# Fitting a nanobody to a tail protein's mixed surface

A surface that mixes charged and greasy side chains poses an awkward problem: burying the greasy ones can strip water from the charges, which then need new partners. Our target, a tail protein found in metagenomes, presents such a site, built mostly from loops. The binder is a nanobody, numbered sequentially rather than by an antibody scheme. Every structure and outcome here is a computed prediction, and none comes from an assay.

Target: MARVTRTITSDAFTDPVKLSGYFNLSISGTWTGTITVQRSFDLGDTWHDVDTFTANTEEYGLEPEHTNAVYYRIGAKSSAFTGGSCNLRLSN

Starting nanobody: EVQLVESGGGLVQAGGSLRLSCAASGSIFSTSDVGWYRQAPGKQRVVVASIDSGGITDYSNSVKGRFTISRDNAKNTVYLQMNSLKPEDTAVYYCWLQDPNLDDYWGQGTQVTVSS

The two are predicted to dock like this:
Amino acid sequence: MARVTRTITSDAFTDPVKLSGYFNLSISGTWTGTITVQRSFDLGDTWHDVDTFTANTEEYGLEPEHTNAVYYRIGAKSSAFTGGSCNLRLSN
Amino acid sequence: EVQLVESGGGLVQAGGSLRLSCAASGSIFSTSDVGWYRQAPGKQRVVVASIDSGGITDYSNSVKGRFTISRDNAKNTVYLQMNSLKPEDTAVYYCWLQDPNLDDYWGQGTQVTVSS
């Protein structure tokens, strides 16, 4: 089941989603730029880069924290999206 | 299958208080993490507060000291006590639950409007 999705045509991120354990990410579409996965330890007040991608990708991640809430988002940082339309998904 | 129903929203003057409630159907509430998101007009939905199944709470900086999240497992209900409300707290507030299988469930949202 998808937790968050977003289709972007400019610098933007999905809504935050709480993830724990293994999770999936999906980047698809016809686009150029850099997509960044970020996580937050403070309910989205501050965000930390986890990984970046420059092409369509089907991958997984692992959030090892199980006692404290960790939130994720995926998207394009300021000036990182350069063209097209990109479908983003984070799910467990 | 879980259904979440929010209540307690409304119009309030700045400095006032509201208490939001969210009742969950089914048997998984006590083993689930629950919380509140909000979405202001024209903005993305953001996390406001959470409380895990063990009772550990967390808050965004914008609401720390003003809002208190709590849960009553016997009533399958999570609460958000909102004090010292400001116009920037105006938003639709969504109840959220994540079960042990990491499935997310959302309420329909309840409008909170804080007038100056």
């Amino acid at each position: 089941m998808a937790r968050v999705t977003r289709t972007i045509t400019s610098d933007a991120f999905t809504d935050p989603v709480k993830l724990s354990g293994y999770f999936n990410l999906s980047i698809s579409g016809t686009w150029t730029g850099t997509i960044t996965v970020q996580r937050s330890f403070d309910l989205g007040d501050t965000w930390h880069d986890v990984d970046t991608f420059t092409a369509n990708t089907e991958e997984y991640g692992l959030e090892p924290e199980h006692t404290n809430a960790v939130y994720y988002r995926i998207g394009a940082k300021s000036s990182a999206f350069t063209g097209g339309s990109c479908n983003l998904r984070l799910s467990n | 299958e879980v259904q979440l129903v929010e209540s307690g929203g409304g119009l309030v003057q700045a400095g006032g208080s509201l208490r939001l409630s969210c009742a969950a159907s089914g048997s998984i509430f006590s083993t689930s993490d629950v919380g509140w998101y909000r979405q202001a007009p024209g903005k993305q939905r953001v996390v406001v507060a959470s409380i895990d199944s063990g009772g550990i709470t967390d808050y965004s900086n914008s609401v720390k000291g003003r809002f208190t999240i709590s849960r009553d497992n016997a009533k399958n209900t999570v609460y958000l006590q909102m004090n010292s409300l400001k116009p920037e707290d105006t938003a639709v507030y969504y109840c959220w639950l994540q079960d042990p299988n990491l499935d997310d469930y959302w309420g329909q949202g309840t409008q909170v409007t804080v007038s100056s």

Each round makes one or two replacements in the current lead, the best design so far.

## Target K18 and the CDR3 loop

Q: Is binding lower or higher after D33→E in CDR1 and Q98→R in CDR3?

A: Lower, the prediction says. E33 keeps the salt bridge to target K18, and R98 keeps the hydrogen bond to its backbone. Both longer side chains now lean on that lysine, but binder V47, W96 and L102 lose packing, perhaps through crowding. The starting design stays.

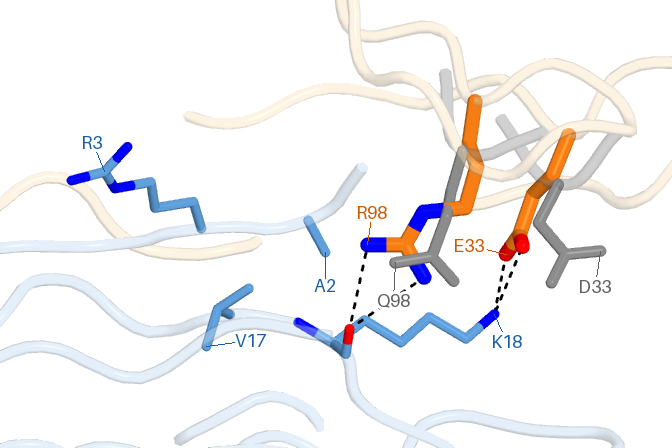
D33→E and Q98→R near target K18 and R3, with old side chains gray, new ones orange and target residues blue. Each close-up shows one of several predicted models, with close polar atoms joined by dashes; some don't hold up in repeat predictions, and the text doesn't count them.

Q: What's the effect of D33→Y alone?

A: Negative, and strongly so in the model. Tyrosine cannot supply the charge that pairs with target K18, which may be why no reliable binding pose emerges.

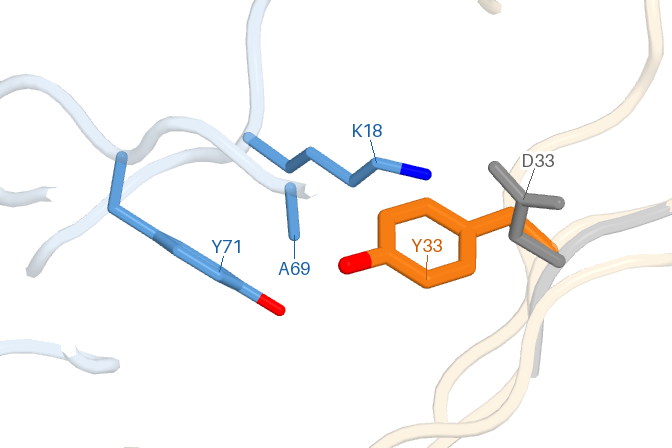
D33→Y laid onto the earlier pose, beside target K18, A69 and Y71.

Q: Do D33→K and the CDR3 replacement L102→E favour or disfavour binding?

A: They heavily disfavour predicted binding, and the complex becomes uncertain. K33 would face a like charge on target K18, while E102 puts an acid where leucine rests against target S20 and N92. Either could hurt.

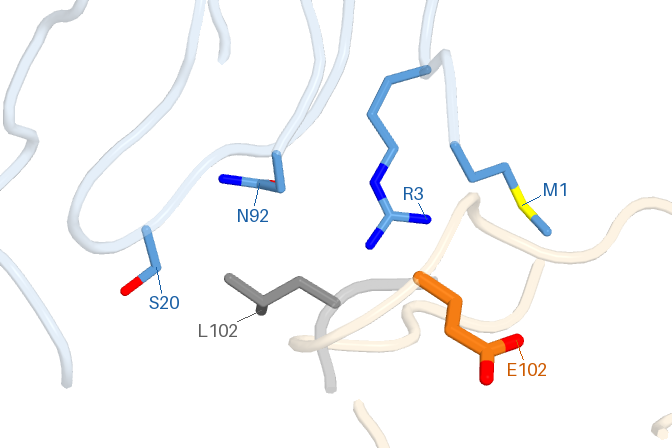
L102→E laid onto the earlier pose, near target R3, S20 and N92.

Q: Does the CDR3 variant D104→L bind more tightly than the current lead?

A: No, it is predicted to bind far less tightly, with no dependable pose. D104 forms a salt bridge with target R3, and leucine offers only greasy bulk in its place.

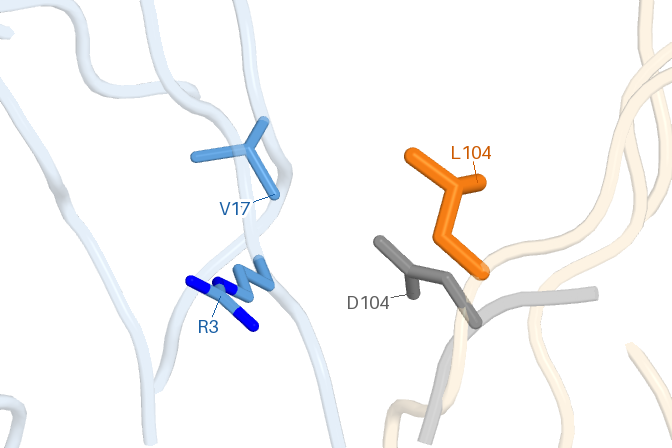
D104→L near target R3 and V17.

Q: Is binding lower or higher after Q98→K and L102→H?

A: Much lower, as modelled, and the nanobody's placement is unresolved. Lysine brings positive charge to a position that hydrogen-bonds to the backbone of target K18, and histidine swaps leucine's packing surface for a polar ring. Their effects cannot be separated.

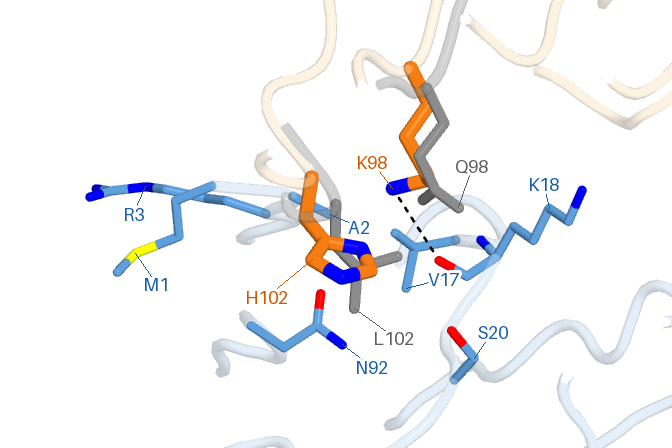
Q98→K and L102→H near target K18, S20 and N92.

Q: What's the effect of S50→Y in CDR2 together with Q98→Y?

A: Sharply negative in the prediction, which settles on no clear pose. S50 only grazes target L43 and Y71, while Q98 reaches the backbone of target K18. Two large rings may be more than this space can hold.

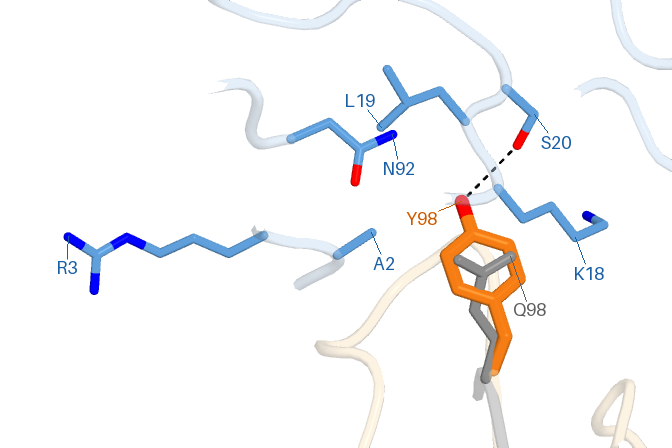
Q98→Y near target K18, L19 and S20.

Q: Does D104→G favour or disfavour binding?

A: It disfavours computed binding, though less than leucine does. The bridge to target R3 goes, and glycine merely brushes target M1. Binder R45 gains a salt bridge to target D15 as binder Q44 loses its hydrogen bond there, apparently too little compensation.

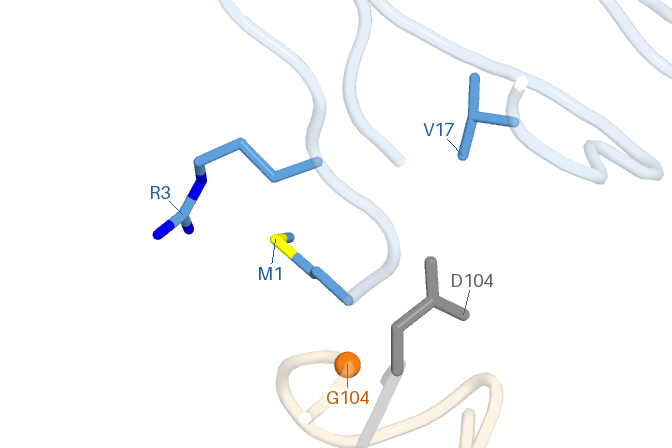
D104→G near target M1, R3 and V17.

## The CDR2 flank and the CDR3 tip

Q: With D58→M in CDR2 and N101→D in CDR3, does the nanobody bind more tightly?

A: No, about as tightly, according to the model. Methionine keeps the packing on target L43 and extends it to A69, a reasonable fit for these nonpolar neighbours. Position 101 has no lasting target contact either way. Neither replacement is carried forward.

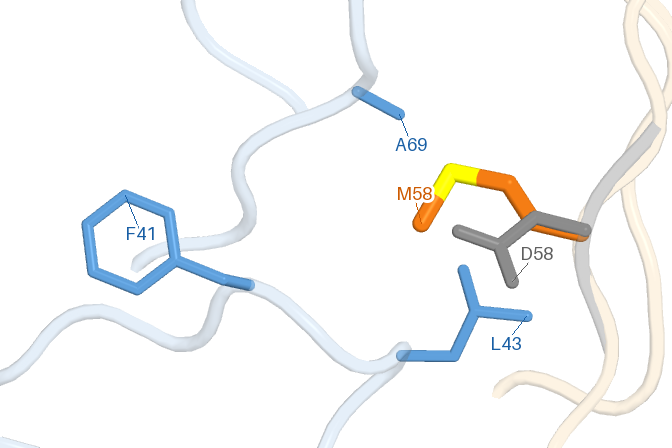
D58→M near target F41, L43 and A69.

Q: Is binding lower or higher after D52→Y and Y59→V, both in CDR2?

A: Far lower in the prediction, with no trustworthy pose. The original residues only skim target T67 and L43, respectively, so lost contacts hardly explain it. The loop's own shape may depend on them.

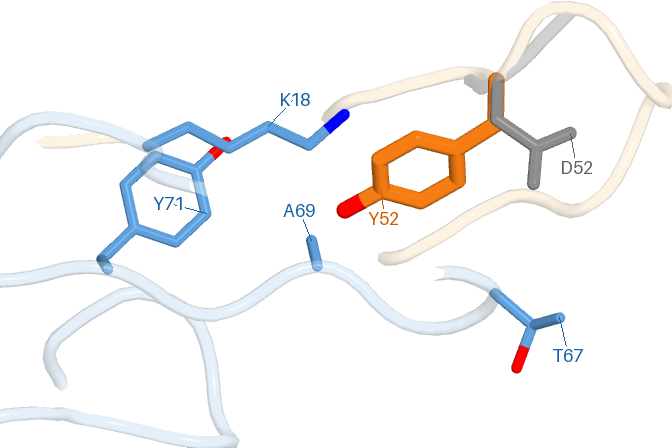
D52→Y laid onto the earlier pose, near target T67, A69 and Y71.

Q: What's the effect of L102→P and D104→S in CDR3?

A: Negative, as computed. Both new residues form backbone hydrogen bonds with target M1, but the links to target R3 disappear, as does position 102's packing on target S20. Proline, which lacks a backbone NH, may also reshape the loop. The starting design still leads.

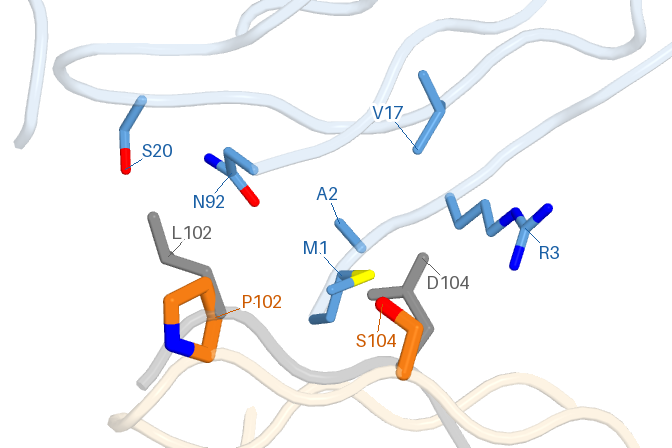
L102→P and D104→S near target M1, R3, S20 and N92.

## Between target K18 and Y71

Q: Does S50→H in CDR2 favour or disfavour binding?

A: It favours binding in the model. Where serine hardly reaches the target, histidine packs against target K18 and hydrogen-bonds to Y71. Binder Q98 also gains a hydrogen bond to that lysine. A compact polar ring seems to fill the gap while satisfying its neighbours. This becomes the current lead.

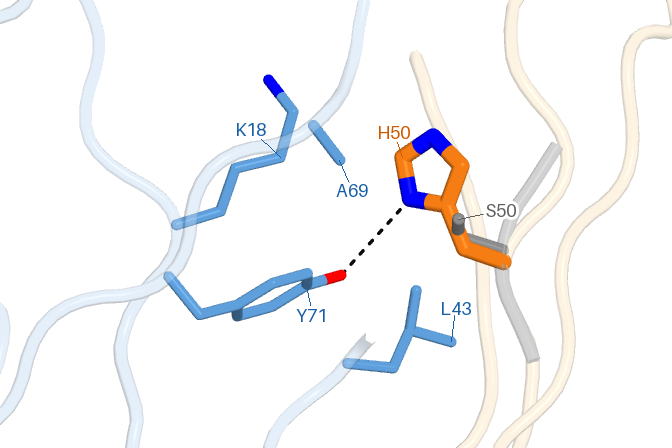
S50→H among target K18, L43, A69 and Y71.

Q: Does adding G54→R in CDR2 and W96→E in CDR3 make binding tighter?

A: Yes, it is predicted to be tighter. R54 comes lightly against target T67, which glycine does not reach. E96 gives up tryptophan's packing on target K18 and makes no stable target contact itself. Binder H50 now hydrogen-bonds to that lysine, and framework Y37 packs on target Y71. An acid near K18 may help, but neither replacement is tested alone. Both join the lead.

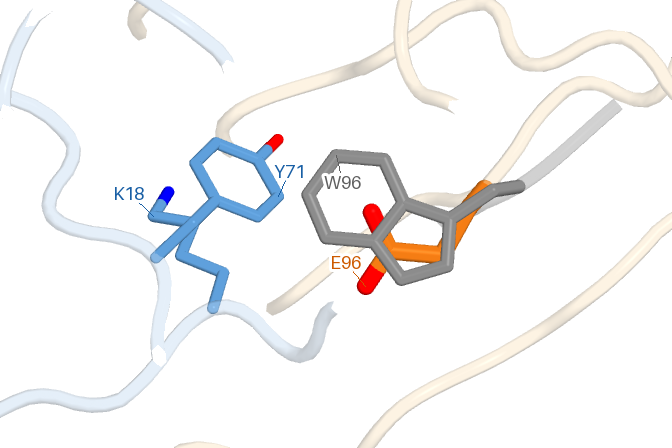
W96→E near target K18 and Y71.

Q: Is binding lower or higher after H50→S and L102→N?

A: Lower, by prediction. Serine finds a hydrogen bond to target N68 but abandons histidine's contacts with K18 and A69. Asparagine loses the packing on target S20, while its backbone bonds to M1 and A2. The result fits a useful role for H50, though position 102 may share the cost.

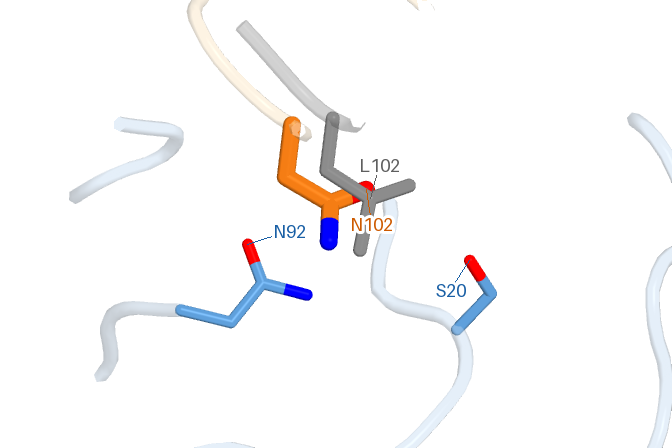
L102→N beside target S20 and N92.

## The L43 patch and the target's N-terminus

Q: What's the effect of Y59→W in CDR2?

A: Negative in the model. Both rings make only glancing contact with target L43, so the contacts do not account for the drop.

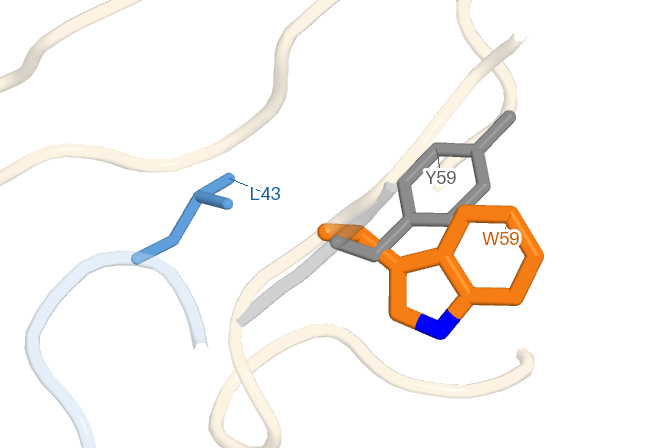
Y59→W beside target L43.

Q: Does D104→R favour or disfavour binding?

A: It strongly disfavours predicted binding. In the current lead, D104 rests on target A2 and no longer bridges to R3. Arginine adds packing on target V17, but binder Q44 loses its bond to target D15, and binder L102 leaves target N92. A long cation near target R3 plausibly unsettles this edge.

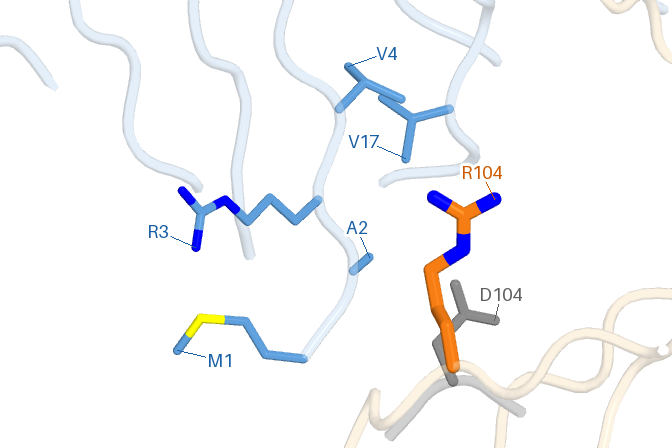
D104→R near target A2, R3 and V17.

Q: Does the CDR2 variant with R54→G and D58→Y bind more tightly than the current lead?

A: No, far less tightly, as modelled. Y58 keeps the packing on target L43 and adds hydrogen bonds to N68 and the T67 backbone. Yet position 54 loses touch with target T67, and binder H50 switches its hydrogen bond from target K18 to Y71. Extra contacts need not improve a design, and either replacement could be responsible.

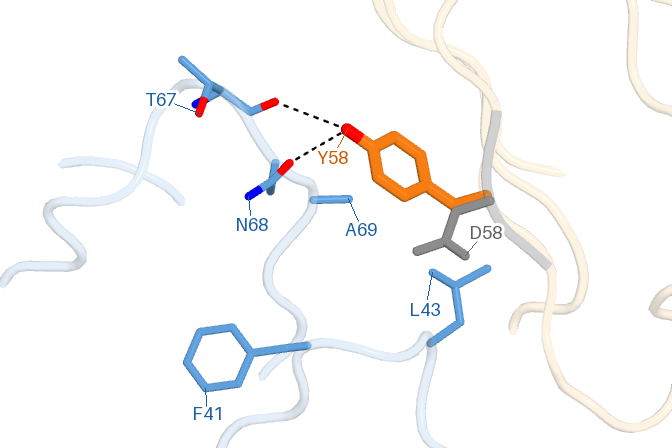
D58→Y near target L43, T67, N68 and A69.

Q: Is binding lower or higher after F29→V in CDR1 and D104→S in CDR3?

A: Higher, the prediction says. Position 29 stays clear of the target, and serine rests on target A2 as aspartate does, so the contacts do not explain the gain. Unlike in the earlier serine variant, L102 is retained and there is no R3 salt bridge left to lose, which may make serine affordable. Both replacements are kept.

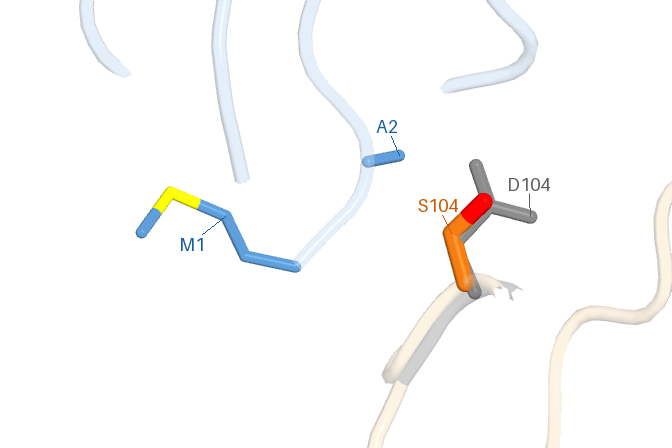
D104→S beside target M1 and A2.

## What this target wants

The best design carries F29→V, S50→H, G54→R, W96→E and D104→S. Its modelled interface is confident, and its predicted binding is far better than the starting design's.

Final nanobody: EVQLVESGGGLVQAGGSLRLSCAASGSIVSTSDVGWYRQAPGKQRVVVAHIDSRGITDYSNSVKGRFTISRDNAKNTVYLQMNSLKPEDTAVYYCELQDPNLDSYWGQGTQVTVSS

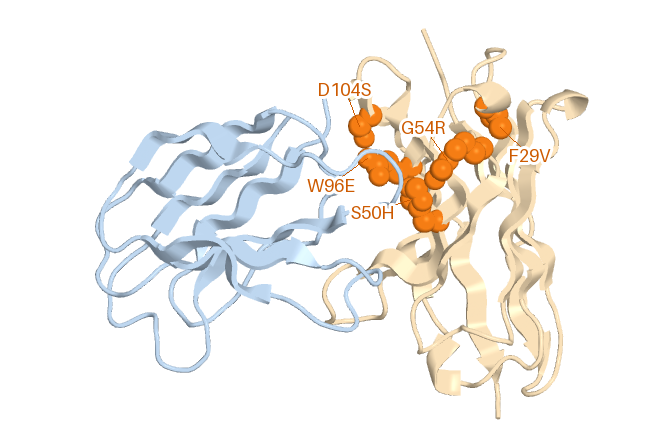
The final complex, with the target pale blue, the binder pale orange and the replaced side chains as orange spheres.

The predictions favour surrounding target K18 with complementary partners: a short acid at binder position 33, histidine at 50 and glutamine at 98. The framework carries much of the rest. Binder Y37 and V47 cover target Y71, with V47 also on L43; binder Q44 and R45 engage target D15; and binder N61 hydrogen-bonds to target D45. At the edges, binder R54 bonds to the backbone of target T67, and binder D103 to that of target M1. Positions 54 and 96 do well as an arginine and glutamate pair, though their separate contributions are unknown.

Position 104 appears to suit a small polar side chain: aspartate while it can reach target R3, and possibly serine otherwise. The predictions argue against leucine or arginine there, tyrosine at 33 and tryptophan at 59. Every variant replacing Q98 or L102 also fares worse, although always alongside another replacement, so keeping both is the cautious choice.